# Tuning a nanobody against a CBS domain-containing protein

The target is a CBS domain-containing protein from Desulfobacterales, possibly a single domain of it.

Target sequence: MESCKVKTVLMPFSSGVSLDYAVTPEDRLTHAVQLMLLYGINRIAVVKNGHPMGIVRLDDALEKLGLKKYV

Starting nanobody: EVQLVESGGGLVQPGGSLRLSCAASGRISSGGVMGWYRQAPGKGRELVAGIMVGLSRAGYADSVKGRFTISRDNAKNTLYLQMNSLRPEDTAVYYCAFRKRFGDSPSESDWDYWGQGTLVTVSS

The predicted pose of the binder on its target:
């Protein structure tokens, strides 16, 4: 679970998501969650070598990690 | 409405520890985020740590990861920041903040409520 990578829950990139706050497909999914919790954001961009690859949604990441959102 | 009051700041030597508290009055809704910001003299506010209300996991800025721990006592409606291994660069006014919902950006304007701040000075 904690070794899950961002790429396992990658969604298509959508407009309105900042590239200033991004992770890579190879980052641990827990890292993406930690950044989203830190920033209070529900989507974070995924970029590799300067190329937008998609996004991760907080709800999808929490579900993949087996975490309860509303407790 | 919601009021946030920080306490626990003070003067500490490098390597020391402090625990900051943020007492909340009013409803702190689940699904929101409580967090700590800090502002060093002459600099903008920066995010330090955030925790989702109702979740035990938290996010930390790289500069404090491994040294600071954010936590919340739901029964006391109080947010904490345990600061260990303090360094001179941790000197700042620390602010507690609450945002009701996750948003699209980390903008300071998206945080609904702010405390008055508590000063932490790390100096030998």
């Amino acid at each position: 679970m904690e070794s899950c990578k961002v790429k396992t829950v990658l969604m298509p990139f959508s407009s309105g998501v900042s590239l200033d706050y991004a992770v890579t497909p190879e980052d641990r999914l827990t890292h993406a969650v930690q950044l989203m919790l830190l920033y209070g954001i529900n989507r974070i961009a995924v970029v590799k070598n300067g190329h937008p690859m998609g996004i991760v949604r907080l709800d999808d990441a929490l579900e993949k990690l087996g975490l309860k959102k509303y407790v | 409405e919601v009021q946030l009051v920080e306490s626990g700041g003070g003067l500490v030597q490098p390597g020391g520890s402090l625990r900051l508290s943020c007492a909340a009055s009013g409803r702190i809704s689940s699904g929101g985020v409580m967090g700590w910001y800090r502002q060093a003299p002459g600099k903008g506010r920066e995010l330090v740590a955030g925790i989702m209300v109702g979740l035990s996991r938290a996010g930390y800025a790289d500069s404090v990861k491994g040294r600071f721990t954010i936590s919340r006592d739901n029964a006391k409606n109080t947010l904490y920041l345990q600061m260990n291994s303090l360094r001179p660069e941790d000197t700042a006014v620390y602010y507690c903040a609450f945002r009701k919902r996750f948003g699209d950006s980390p903008s300071e304007s998206d945080w609904d409520y702010w405390g008055q701040g508590t000063l932490v000075t790390v100096s030998s």

All structures and binding changes here come from computation, with nothing measured in the lab. Numbering runs sequentially along each chain rather than by an antibody scheme, and every change is in the binder.

At the start, the binder's framework Leu47 rests on target Leu38 and Tyr39, while CDR2 meets target Leu37, Leu62 and Leu67. CDR3 lies along the target's Gly40–Asn42 loop, with Phe102 also reaching target Leu37 and Leu58, and Asp104 forming a salt bridge with target Arg43.

## 1. G59F

Gly59 in CDR2 grazes the target helix at Gln34, Leu37 and Leu38. What does an aromatic ring do here?

Prediction: The change is harmful, and the variant has no reliable placement. The ring may not fit so close to the helix.

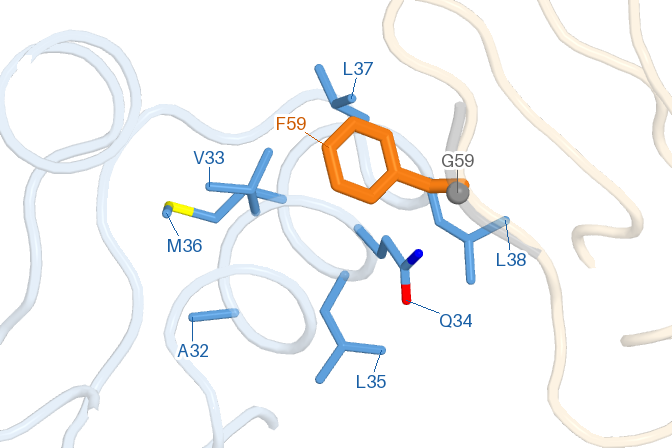
G59F laid onto the earlier pose near target Gln34, Leu37 and Leu38, with the old side chain gray, the new one orange and target residues blue. Dashes in these pictures mark polar contacts in a single prediction; the description keeps to bonds found in a majority of the models.

## 2. R57I + G103A

Arg57 in CDR2 touches target Leu67, and Gly103 in CDR3 hydrogen-bonds backbone to backbone with target Gly40 and Asn42. How do isoleucine and alanine compare?

Prediction: The pair is helpful and is carried forward. Ile57 contacts target Gln34, Leu37 and Leu67, and Ala103 keeps the backbone bonds. Binder Leu55, Asp104 and Pro106 gain contacts with target Tyr70, Asn42 and Ile41, respectively. Isoleucine plausibly suits the leucine-rich surface, and alanine may steady the loop, but their effects cannot be separated.

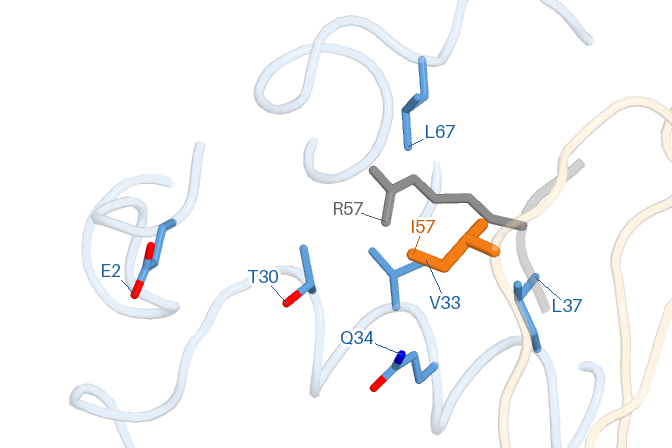
R57I near target Gln34, Leu37 and Leu67.

## 3. S105I

Ser105 in CDR3 brushes target Gly16 and Ile41. Does a larger, nonpolar residue matter?

Prediction: It is harmless but brings no gain, so Ser105 stays. Ile105 only skims those residues and target Ser18. Binder Arg99 gains a hydrogen bond to the target's Gly40 backbone while Asp104 loses its bond to target Asn42, perhaps an even trade.

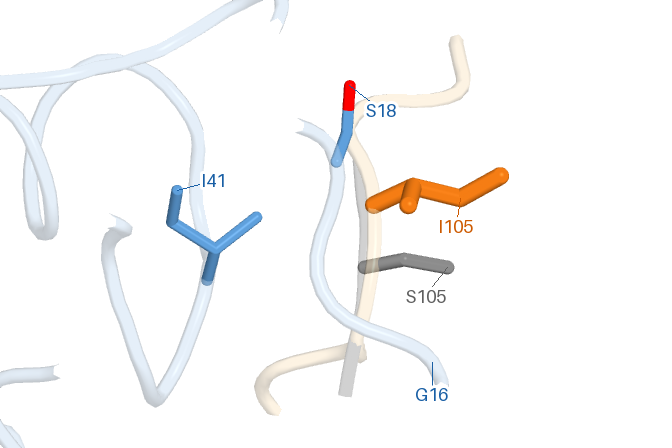
S105I near target Gly16, Ser18 and Ile41.

## 4. R99H + A103S

In CDR3, Arg99 lightly touches target Tyr39 and Gly40, and Ala103 bonds to the target loop's backbone. What follows from histidine and serine?

Prediction: Together they are very damaging, leaving no dependable pose. Either could unsettle CDR3 against that loop.

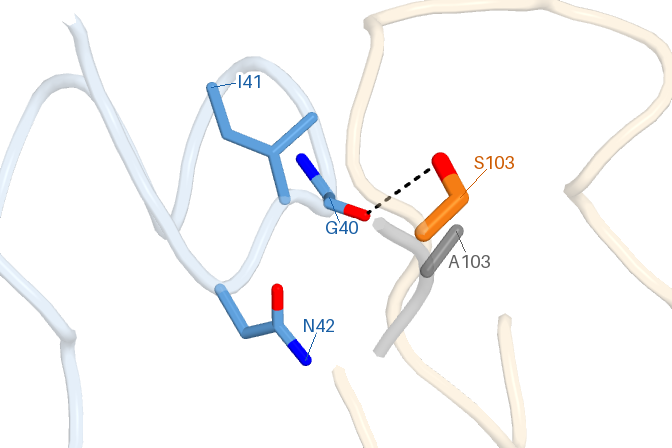
A103S near target Gly40, Ile41 and Asn42.

## 5. G50M + R99F

Gly50 in CDR2 just reaches target Leu37 and Leu38, while Arg99 borders target Tyr39 and Gly40. How do two hydrophobic replacements fare?

Prediction: They are strongly harmful, and the docking becomes uncertain. Crowding at position 50 or the loss of arginine could be responsible.

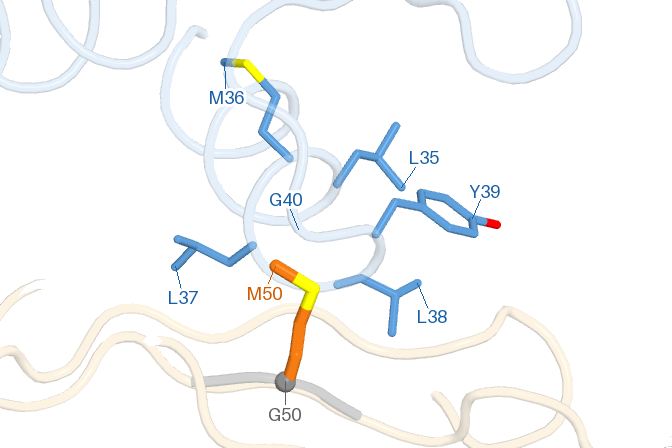
G50M laid onto the earlier pose near target Leu37 and Leu38.

## 6. G59S

Gly59 sits lightly against target Gln34, Leu37 and Leu38. What about a small polar side chain?

Prediction: Serine is damaging. It contacts all three and hydrogen-bonds to the Gln34 backbone, and binder Ser109 bonds to the target's Tyr39 backbone. However, binder Leu47 loses target Tyr39, Ile57 loses Gln34 and Phe102 loses Leu37. Even a small side chain seems to shift the surrounding fit.

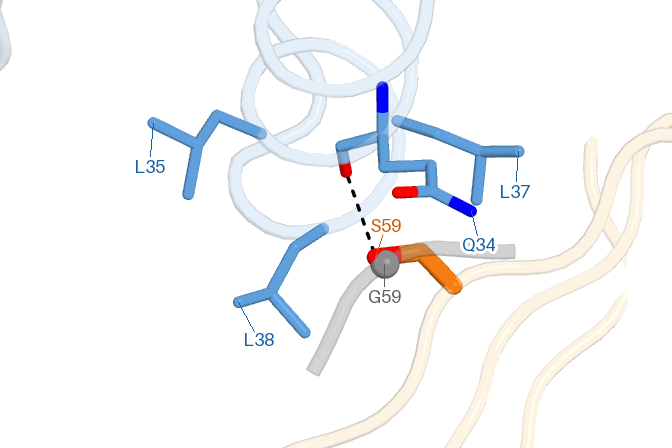
G59S near target Gln34, Leu37 and Leu38.

## 7. P106G

Pro106 in CDR3 rests against target Tyr21 and Ile41. What happens with glycine?

Prediction: The swap is harmful, with no convincing complex. Glycine removes both the ring's nonpolar surface and its restraint on the backbone, and either may matter.

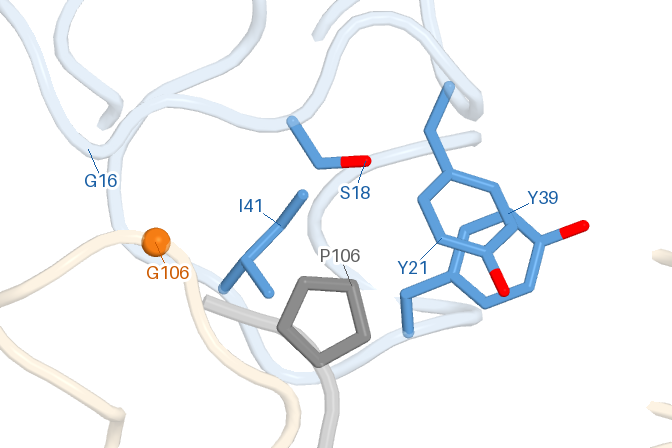
P106G laid onto the earlier pose near target Tyr21 and Ile41.

## 8. S30A

Ser30 in CDR1 grazes target Tyr70 and Val71. Does removing its hydroxyl make a difference?

Prediction: Alanine is tolerated, without benefit, and is not kept. It makes no consistent target contact, suggesting that this position contributes little.

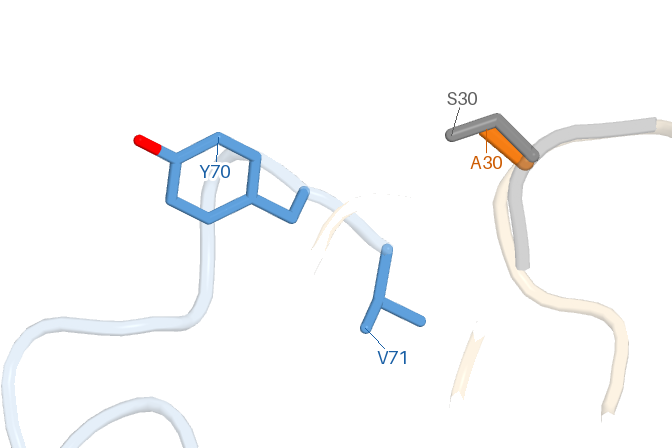
S30A near target Tyr70 and Val71.

## 9. G59Q

Gly59 faces target Gln34, Leu37 and Leu38. How does a long, flexible amide behave there?

Prediction: Glutamine is severely damaging, and no trustworthy pose emerges. Flexibility apparently does not make up for the lack of room.

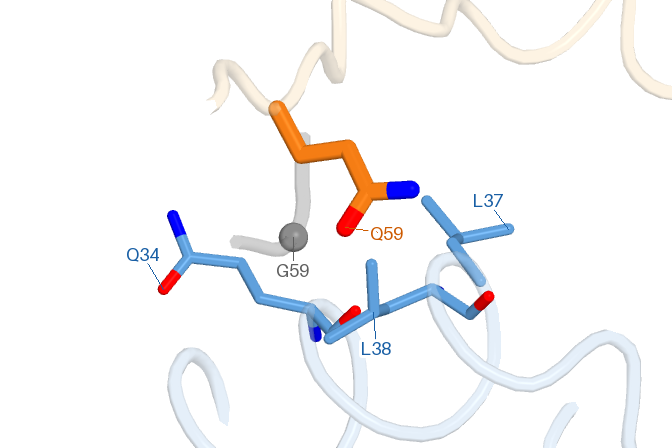
G59Q near target Gln34, Leu37 and Leu38.

## 10. L55I + R99W

Leu55 in CDR2 leans on target Tyr70, and Arg99 skims target Tyr39 and Gly40. What do isoleucine and tryptophan bring?

Prediction: The combination is very harmful and has no settled placement. All three variants replacing Arg99 fare badly, which hints that it matters, but each carries a second change.

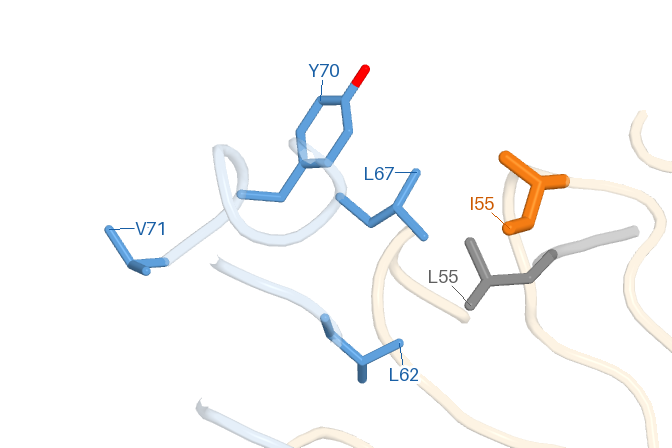
L55I near target Leu62, Leu67, Tyr70 and Val71.

## 11. G59T

Gly59 makes glancing contact with target Gln34, Leu37 and Leu38. What is the effect of a branched side chain with a hydroxyl?

Prediction: Threonine is harmful. It bonds to the target's Gln34 backbone and touches Leu37, but binder Leu47 again loses target Tyr39 and Ile57 loses Gln34. The new bond seems not to repay the disturbed packing.

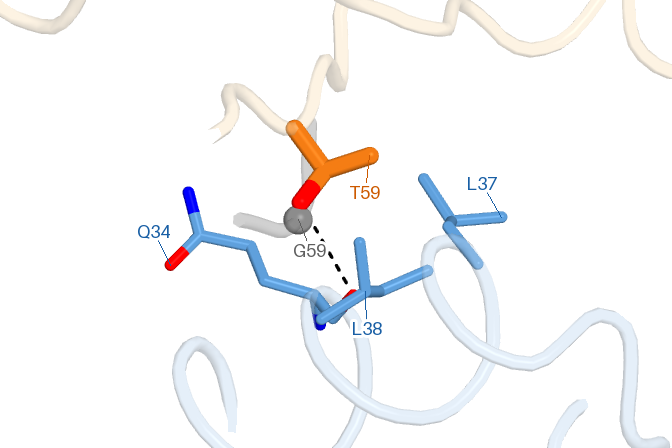
G59T near target Gln34, Leu37 and Leu38.

## 12. G59V

Beside the same target residues, how does valine, threonine's nonpolar counterpart, compare with Gly59?

Prediction: This change is damaging too. Val59 contacts target Gln34, binder Leu55 gains target Leu67, and binder Ser109 gains target Tyr39 and Gly40. The same Leu47 and Ile57 contacts disappear, pointing to space rather than polarity as the problem.

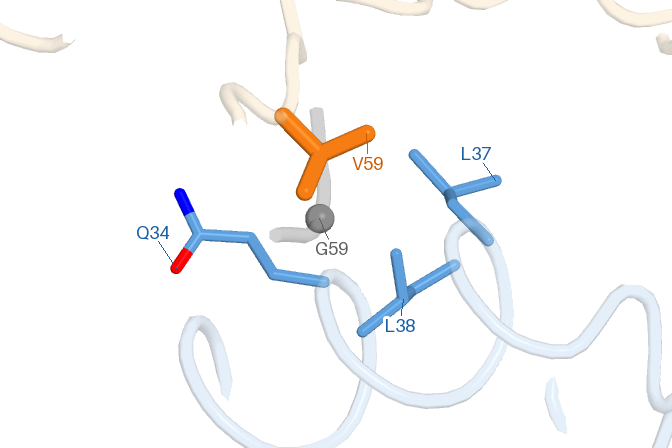
G59V near target Gln34, Leu37 and Leu38.

## 13. I57G + P106W

Ile57 covers target Gln34, Leu37 and Leu67, and Pro106 meets target Tyr21 and Ile41. What if one shrinks and the other grows?

Prediction: The result is highly damaging, with the binding mode unresolved. Lost packing at 57 and excess bulk at 106 are both plausible causes.

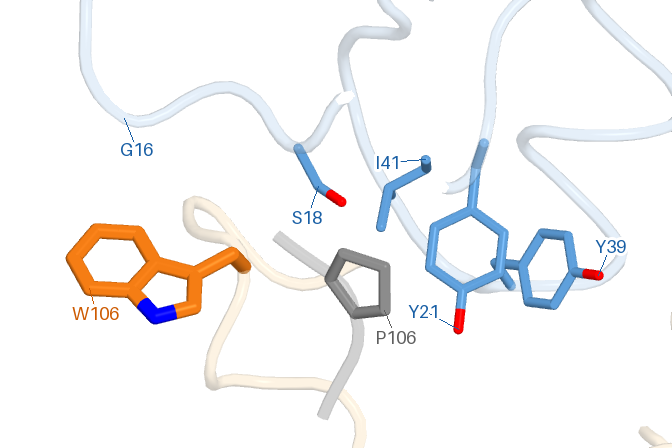
P106W laid onto the earlier pose near target Tyr21 and Ile41.

## 14. M52W

Met52 in CDR2 nestles against target Leu37, Leu62 and Val71. How does tryptophan suit this hydrophobic patch?

Prediction: It is very harmful, yielding no credible pose. A broad, rigid ring probably cannot adapt to the patch as methionine does.

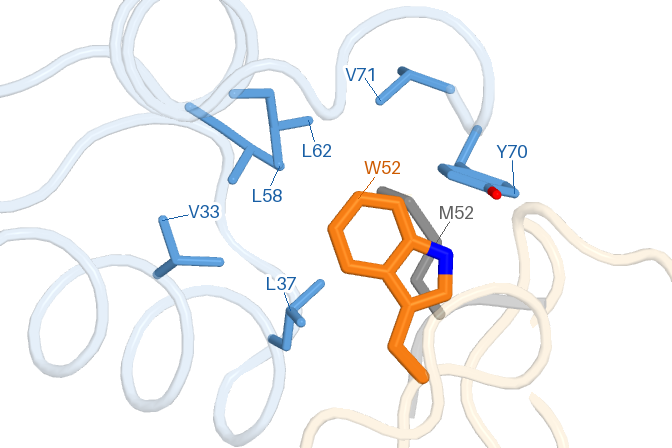
M52W near target Leu37, Leu62 and Val71.

## 15. G50N

Gly50 brushes target Leu37 and Leu38. What does asparagine do there?

Prediction: Asparagine is harmful, and the nanobody's position becomes unclear. As with the variant containing Met50, a side chain here may crowd the interface.

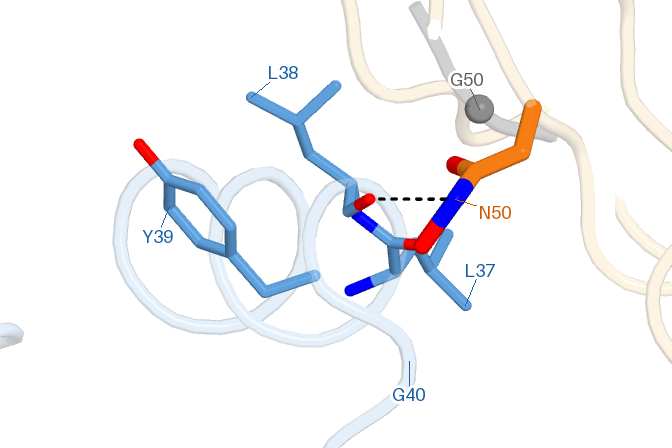
G50N near target Leu37 and Leu38.

## 16. G59E + P106E

Gly59 adjoins target Gln34, Leu37 and Leu38, while Pro106 lies on target Tyr21 and Ile41. How do two glutamates fare?

Prediction: They are severely damaging, with no reliable complex. Both put charge beside largely nonpolar surfaces, though their separate costs are unknown.

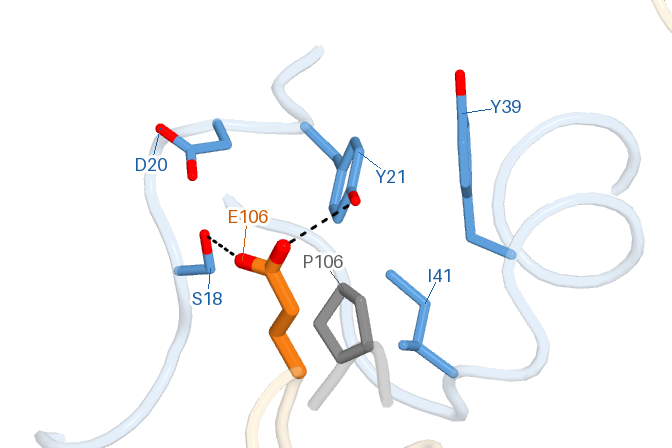
P106E near target Asp20, Tyr21 and Ile41.

## 17. W111Y

Trp111 in CDR3 has no consistent contact with the target. Does a smaller aromatic residue change anything?

Prediction: Tyrosine is advantageous, and this variant becomes the best design so far. Tyr111 grazes target Leu38, and binder Leu55 gains target Leu67. These modest contacts hardly explain the gain, which may come from how CDR3 settles.

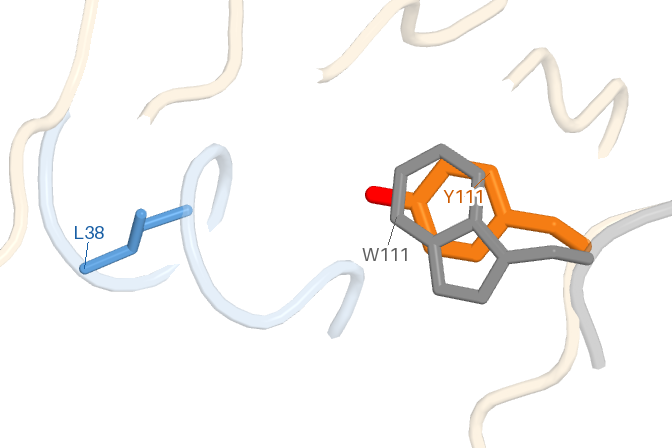
W111Y near target Leu38.

## 18. V33N

The binder's Val33, in CDR1, lightly touches target Leu37. What happens with a polar amide?

Prediction: The change is strongly helpful and is kept. Asn33 only brushes target Leu37 and Gly40, but its surroundings shift. Binder Met52 trades target Leu37 for Leu58, Leu55 gains Leu62, and Ile57 loses the target's own Val33. Binder Phe102 adds a backbone hydrogen bond to target Asn42. The benefit is probably indirect, through better seating of CDR2 and CDR3.

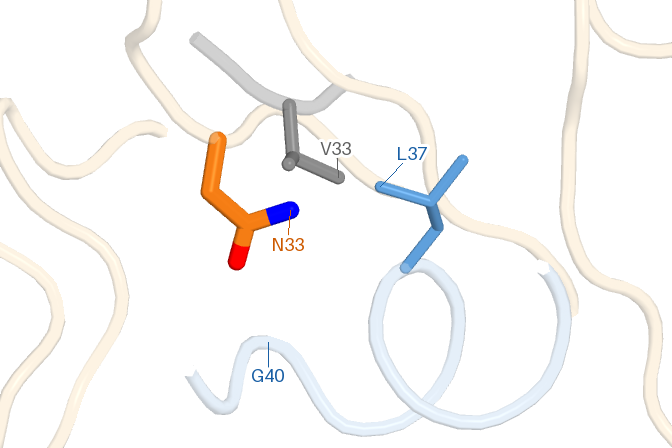
V33N near target Leu37 and Gly40.

## The resulting design

The best design overall carries V33N + R57I + G103A + W111Y. It is predicted to bind far better than the starting nanobody, with a confidently modelled interface.

Final sequence: EVQLVESGGGLVQPGGSLRLSCAASGRISSGGNMGWYRQAPGKGRELVAGIMVGLSIAGYADSVKGRFTISRDNAKNTLYLQMNSLRPEDTAVYYCAFRKRFADSPSESDYDYWGQGTLVTVSS

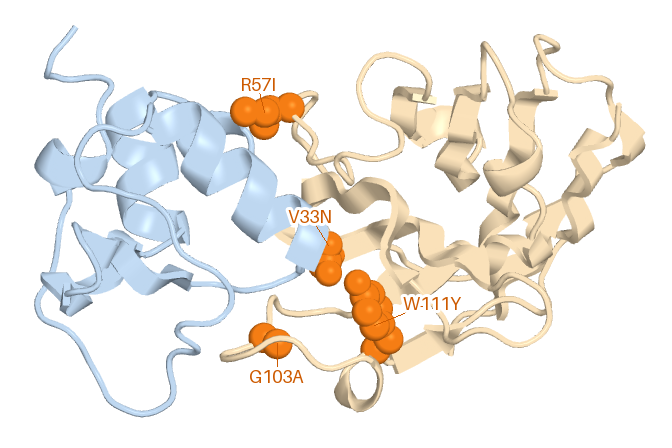
The final complex, with the target pale blue, the binder pale orange and the changed side chains as orange spheres.

## What this target wants

The predictions favor a CDR3 that hydrogen-bonds to the target's Gly40–Asn42 loop through the backbones of Phe102 and Ala103, supported by Asp104. The ring of Phe102 spans target Leu37, Ile41 and Leu58, while compact Pro106 covers target Tyr21 and Ile41.

Elsewhere they favor moderately sized hydrophobic side chains: Leu47 against target Leu38 and Tyr39, Met52 and Leu55 against the patch formed by target Leu58, Leu62, Tyr70 and Val71, and Ile57 beside target Gln34. Asparagine at 33 and tyrosine at 111 help despite little direct contact.

Avoid side chains at binder Gly59 and probably Gly50, tryptophan at 52, and replacing Pro106. Keeping Arg99 is prudent, though it is never changed alone. A new hydrogen bond is no assurance of a predicted gain when nearby packing is lost.